Client: My target is PTS sugar transporter subunit IIB from Erysipelotrichaceae: MRILLTCCMGMSTSLLVESMHQTAKKHHQEHQIWCIDQEQVEKEVQHCDVLLLGPQIRHTYKRLYKAYASFVPVIMIDAQAYGRLDGEMVLNQAMEAIRQYKENGNYLDFNEEEWKV

My starting design is a 67-residue minibinder: RRFFPGLSDEEYRREVREFAREQQRIMREMLEFIDDLKRRGADPDYIRLLELFYREFKQEYEEIFNN

Structure prediction before any mutation:
Amino acid sequence: MRILLTCCMGMSTSLLVESMHQTAKKHHQEHQIWCIDQEQVEKEVQHCDVLLLGPQIRHTYKRLYKAYASFVPVIMIDAQAYGRLDGEMVLNQAMEAIRQYKENGNYLDFNEEEWKV
Amino acid sequence: RRFFPGLSDEEYRREVREFAREQQRIMREMLEFIDDLKRRGADPDYIRLLELFYREFKQEYEEIFNN
């Protein structure tokens, strides 16, 4: 899984990314997990399977969701997990978002052009 | 330069207030969690890491409004 995190500052997000890496290693999972400044999202978002936003940039959620949600799941990191540096919770959140996105398709997934409904 | 571009002045003030309230709630919850861990005798290295993280979070919050 390619998991992209973005927040206002790299140091705090890097601590969370390290916690997520340690969780992945414990479970023998291979994930690409990295963080970038929010200004670099346009360059990197096409290379990820999920975009996670830190609570410090909550004000950007609507704009980033509108811009990118048709291509990748865009989610706010659970604030409690973020503040606790709970890499396991955040990794599970990311994996669940990817799973749900694949099952529901993006809302522009024309392969579901006709609901059987 | 506003960090909520494209908003009217009224919408901007509302969004800034809501953002500030949420950030302050997160910081309060971080401190409460740290305090709970101290009372429970949790791993002191984890507590120290969370205290460092709290200081960085608070500093970033303050910089958002100063820039």

Where do they meet?

Consultant: All structures and outcomes here are computed predictions, not assay results. The binder's opening loop lies against target H59, and its first helix crosses target P55, Q56, R58, A79, G83 and R84. Its second helix covers the target from C8 to L15 and Y82 to L85, also reaching Q56. Each step mutates the best binder so far, called the reference.

Client: F19, in the first helix, rests against target Q56. Which binds more strongly, F19->W or the start?

Consultant: The variant is predicted to be stronger and becomes the reference. W19 hydrogen-bonds to the backbone of target Q56 and contacts H59. The likely advantage is the indole NH, a donor that phenylalanine lacks.

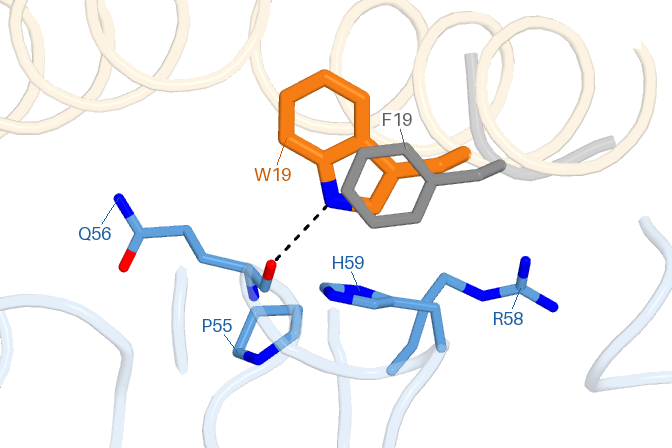
F19->W, with the old side chain gray, the new one orange, and target P55, Q56, R58 and H59 blue. These views use one predicted model apiece and draw its polar contacts as dashes; the description keeps to bonds found in a majority of the models.

Client: E60, in the second helix, touches target M9 and hydrogen-bonds to S12 and Q56. Does E60->H gain or lose affinity?

Consultant: It loses predicted affinity. H60 touches target C8 and still bonds to Q56, but no longer to S12. A carboxylate can accept several hydrogen bonds at once, which histidine probably cannot match here.

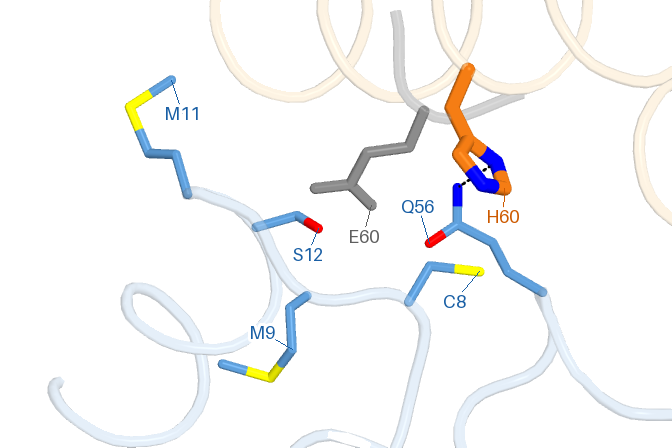
E60->H beside target C8, M9, S12 and Q56.

Client: F33, in the first helix, leans on target R84. Does binding survive F33->M intact?

Consultant: No, it is predicted to weaken. M33 still meets target R84, but binder Y46 and L50 lose their contacts with it. A flat ring may hold that arginine in place better than a flexible chain.

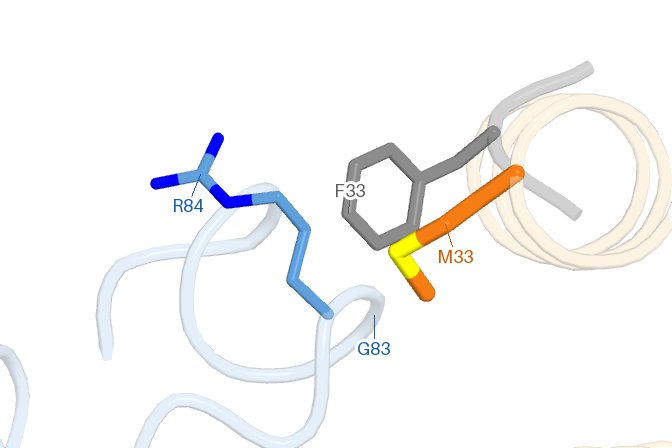
F33->M beside target G83 and R84.

Client: Loop residue F4 touches target H59, and F57, in the second helix, meets target Q56 and Y82. How does F4->Y/F57->M rank?

Consultant: The reference is predicted to bind far more strongly. Both new residues keep those partners, but backbone hydrogen bonds from binder F3 to target H59 and binder E60 to target S12 disappear. This step alone cannot divide the blame.

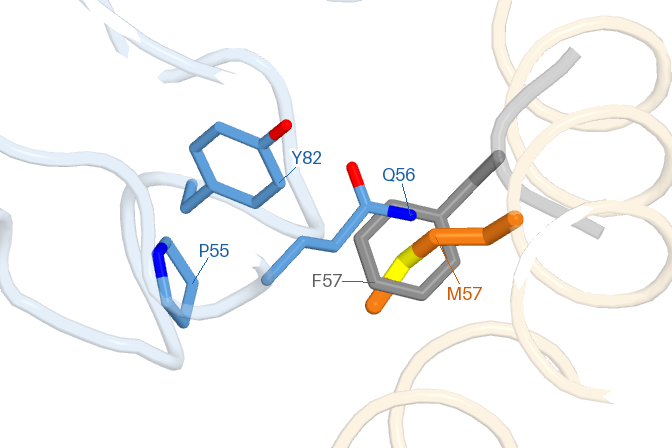
F57->M beside target P55, Q56 and Y82.

Client: F53, in the second helix, sits among target S12, L15, Y82, G83 and L85. Does F53->H gain or lose affinity?

Consultant: Neither; predicted affinity is about conserved, and the reference stays. H53 hydrogen-bonds to target S12 and the Y82 backbone but leaves L15. The polar gains plausibly offset the lost packing.

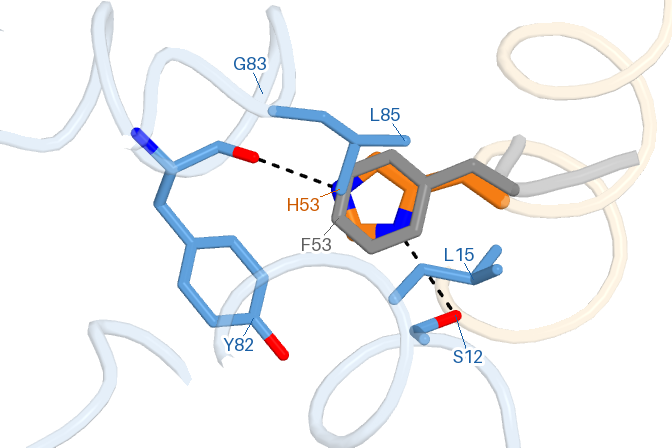
F53->H among target S12, L15, Y82, G83 and L85.

Client: Does binding survive F57->M alone, replacing the ring against target Q56 and Y82?

Consultant: No, modelled binding weakens, though less than with F4->Y included. M57 keeps target Y82 but loses Q56, and binder E60 again loses its bond to the target S12 backbone. The ring may support that neighbouring network.

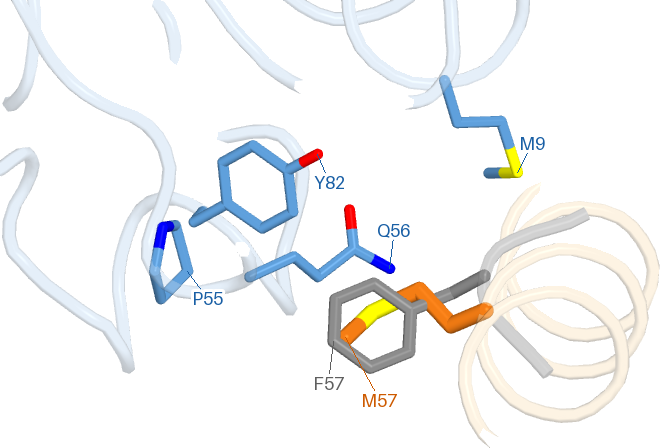
F57->M beside target M9, P55, Q56 and Y82.

Client: How does F4->D rank, replacing the loop ring that touches target H59?

Consultant: The two look equivalent in the predictions, so F4 stays. D4 finds no lasting target contact, suggesting that this ring contributes little.

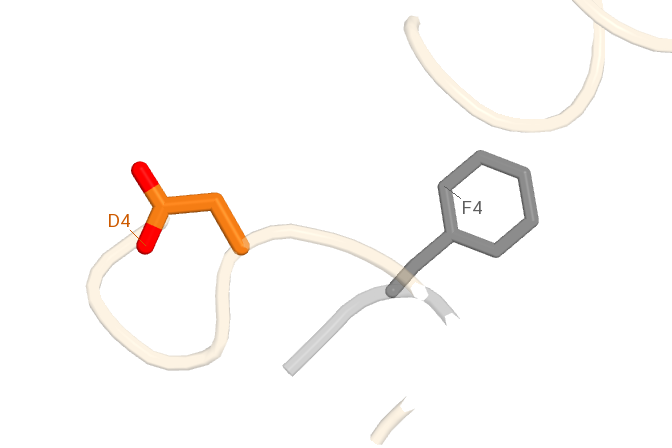
F4->D, with the old binder overlaid on the new pose and no target residue near enough to draw.

Client: Loop residue F3 bonds through its backbone to target H59, and Q23, in the first helix, bonds to the target P55 backbone. Does F3->D/Q23->D gain or lose affinity?

Consultant: It loses computed affinity. D3 hydrogen-bonds to target H59, but D23 hardly reaches P55, and binder E60 loses its bonds to target S12 and Q56. Aspartate lacks glutamine's length and donor group, which may matter, though either mutation could be responsible.

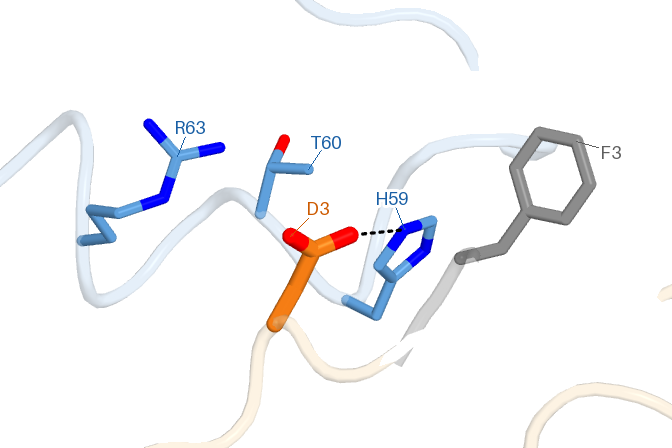
F3->D near target H59, T60 and R63, with the old binder overlaid on the new pose.

Client: R25, in the first helix, only grazes target A79, while F57 meets target Q56 and Y82. Does binding survive R25->W/F57->Y intact?

Consultant: No, it is expected to weaken. W25 remains peripheral and Y57 keeps both partners, but binder E60 and E63 lose contact with target M9. The added hydroxyl might disturb that region, but its effect is not isolated.

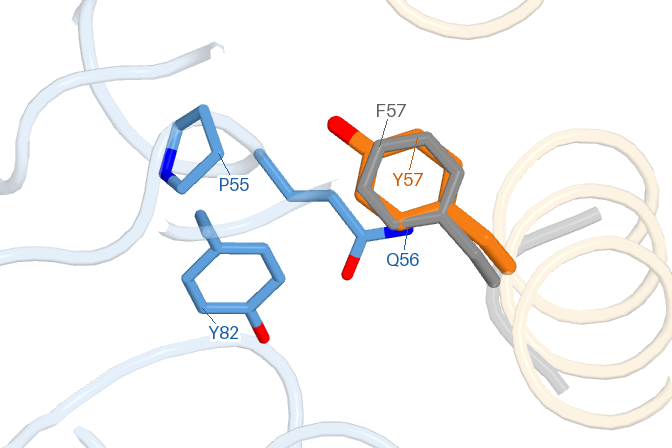
F57->Y beside target P55, Q56 and Y82.

Client: E56, in the second helix, lies against target S12. Which binds more strongly, E56->L or the reference?

Consultant: The variant appears stronger in the predictions and becomes the reference. L56 contacts target M11 and L15 as well as S12. Those two nonpolar side chains probably suit leucine better than a charged glutamate.

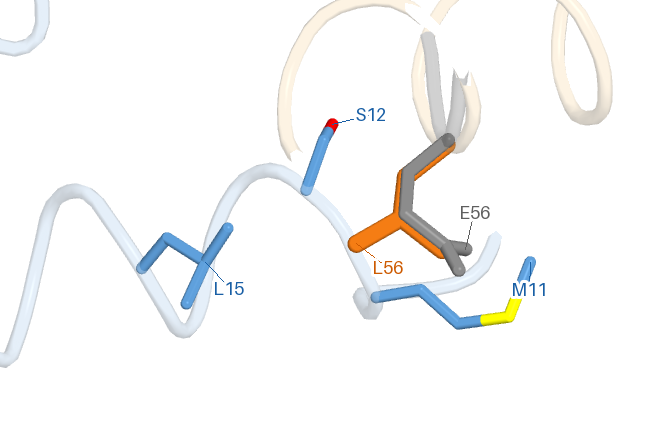
E56->L beside target M11, S12 and L15.

Client: F3 now contacts target C8 and H59, and F57 spans target P55, Q56 and Y82. Does F3->L/F57->I gain or lose affinity?

Consultant: It loses a great deal of predicted affinity. L3 scarcely reaches its partners, I57 trades target P55 and Q56 for S12, and binder W19 leaves target H59. Smaller aliphatic side chains probably cannot span these surfaces, although the two effects cannot be separated.

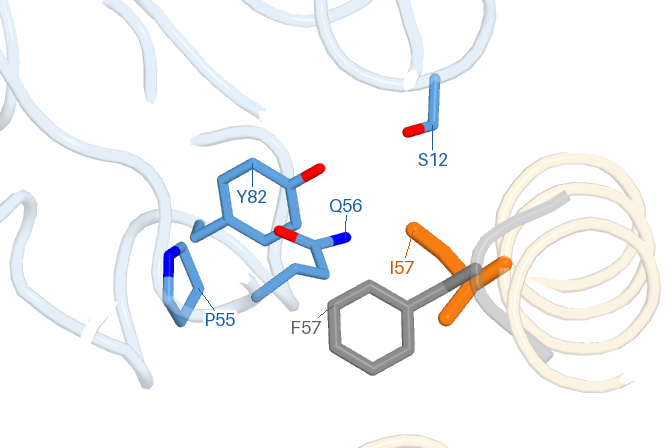
F57->I beside target S12, P55, Q56 and Y82.

Client: F53 still sits among target S12, L15, Y82, G83 and L85, and Q59, on the same helix, touches target M11. Does binding survive F53->H/Q59->M intact?

Consultant: Yes, and it is predicted to improve, so both mutations join the reference. H53 keeps those neighbours and hydrogen-bonds to the backbones of target S12 and Y82, while M59 only brushes M11. Adding bonds without sacrificing packing may explain the gain. However, F53->H was neutral earlier, so binder M59 or the presence of L56 could matter.

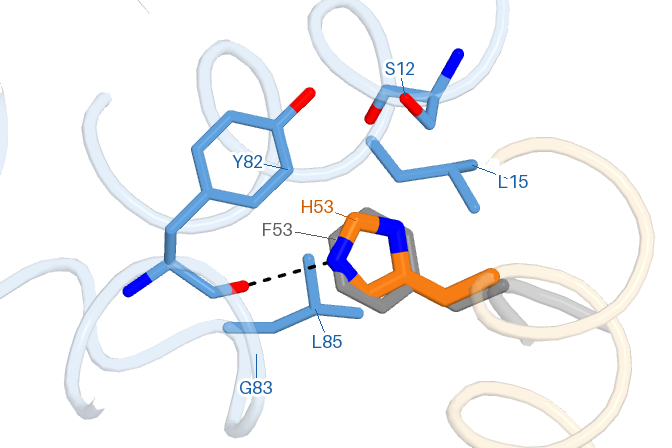
F53->H among target S12, L15, Y82, G83 and L85.

Client: F3 touches target C8 and bonds through its backbone to target H59. How does F3->Q rank?

Consultant: The reference binds more strongly in the model. Q3 keeps the backbone bond and adds a hydrogen bond to target Q38, but loses C8. Nonpolar contact seems worth more here than the new bond.

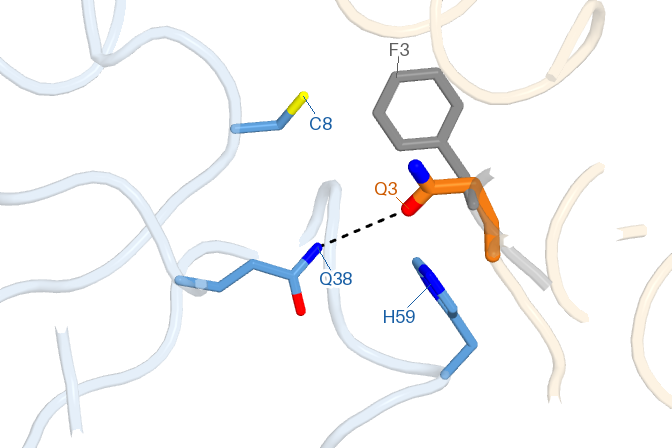
F3->Q beside target C8, Q38 and H59.

Client: W19 bonds to the target Q56 backbone and contacts R58 and H59, while binder Q23 bonds to the target P55 backbone. Does W19->F/Q23->H gain or lose affinity?

Consultant: Predicted affinity falls sharply. F19 lies against target C8, Q56 and I57, binder H23 touches target Q56, and the opening loop changes partners. Losing both backbone bonds is a likely cause, consistent with the first step, though the share due to H23 is unknown.

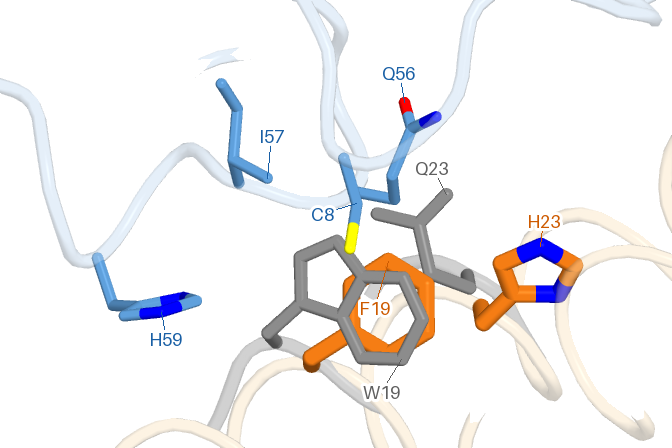
W19->F/Q23->H near target C8, Q56, I57 and H59, with the old binder overlaid on the new pose.

Client: E15, in the first helix, only skims target W115. Does binding survive E15->R intact?

Consultant: No, computed binding weakens greatly. R15 just brushes target K116, while binder W19 loses its contact with target H59 and binder F3 its bond to it. Charge repulsion is possible, but the contacts do not explain so large a loss.

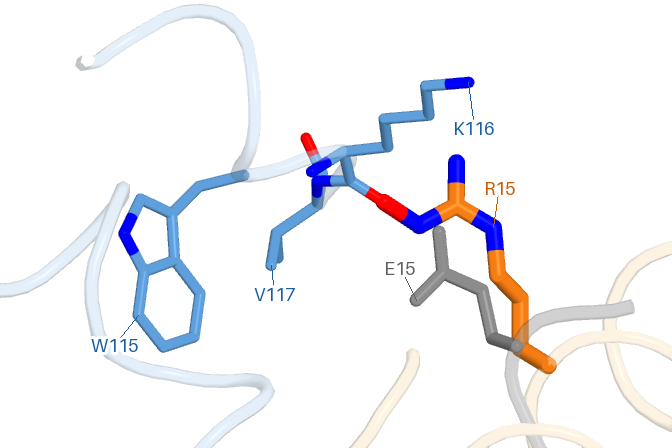
E15->R near target W115, K116 and V117.

Client: F33 rests on target R84. How does F33->Y rank against the reference?

Consultant: Neither is predicted to be stronger, so F33 stays. Y33 keeps the same contact. Given the methionine result, an aromatic face is probably what counts.

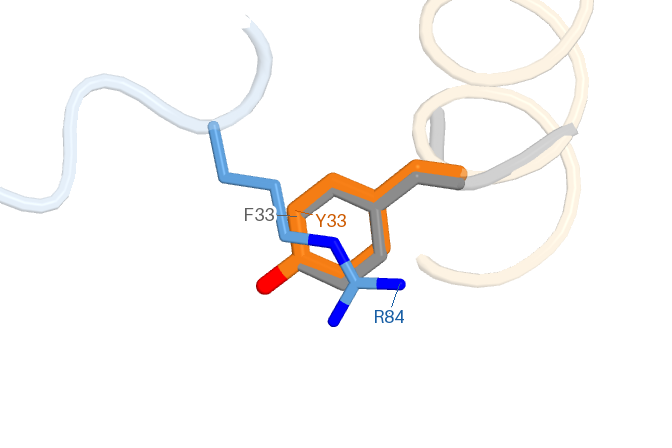
F33->Y beside target R84.

Client: Y46, in the second helix, hydrogen-bonds to the target R84 backbone. Does Y46->F gain or lose affinity?

Consultant: Neither; modelled affinity is about conserved, and Y46 stays. F46 loses the bond and hardly contacts target R84. Water may compensate for the missing hydroxyl.

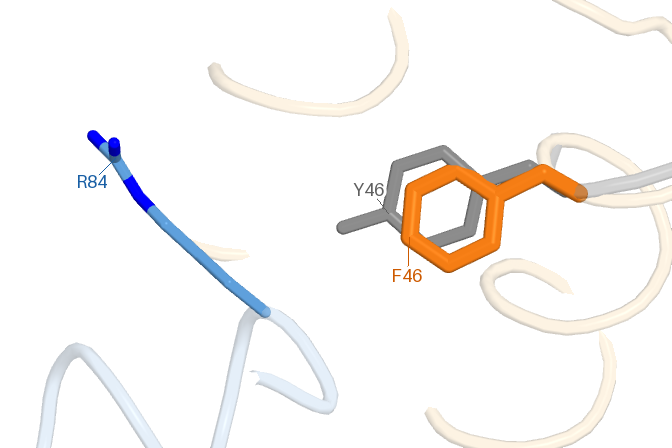
Y46->F beside target R84.

Client: Which design ranks best overall?

Consultant: The one carrying F19->W/F53->H/E56->L/Q59->M, which has a confidently modelled interface and is predicted to bind far better than the start: RRFFPGLSDEEYRREVREWAREQQRIMREMLEFIDDLKRRGADPDYIRLLELHYRLFKMEYEEIFNN

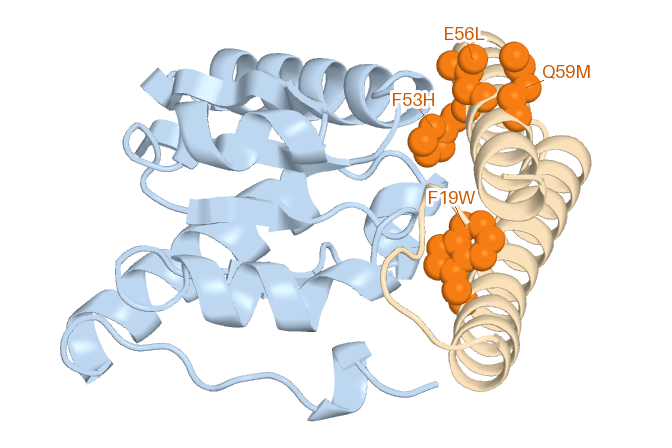
The final complex, with the target pale blue, the binder pale orange, and side chains that differ from the start as orange spheres.

Client: What does this target want from a binder?

Consultant: The predictions favor hydrogen bonds to the target backbone, surrounded by close packing. On the binder, that means tryptophan at 19, glutamate at 60 and probably glutamine at 23, with leucine at 56 against target M11 and L15. They also favor phenylalanine at binder positions 3 and 57, and phenylalanine or tyrosine at 33. Position 53 accepts phenylalanine or histidine, with histidine ranking best alongside L56 and M59. The binder's F4 ring and Y46 hydroxyl look dispensable.

The predictions argue against methionine at 33 or 57, histidine at 60, glutamine at 3 and especially arginine at 15. Tyrosine or isoleucine at 57 and replacements at 23 also look risky, though they appear only in paired mutations.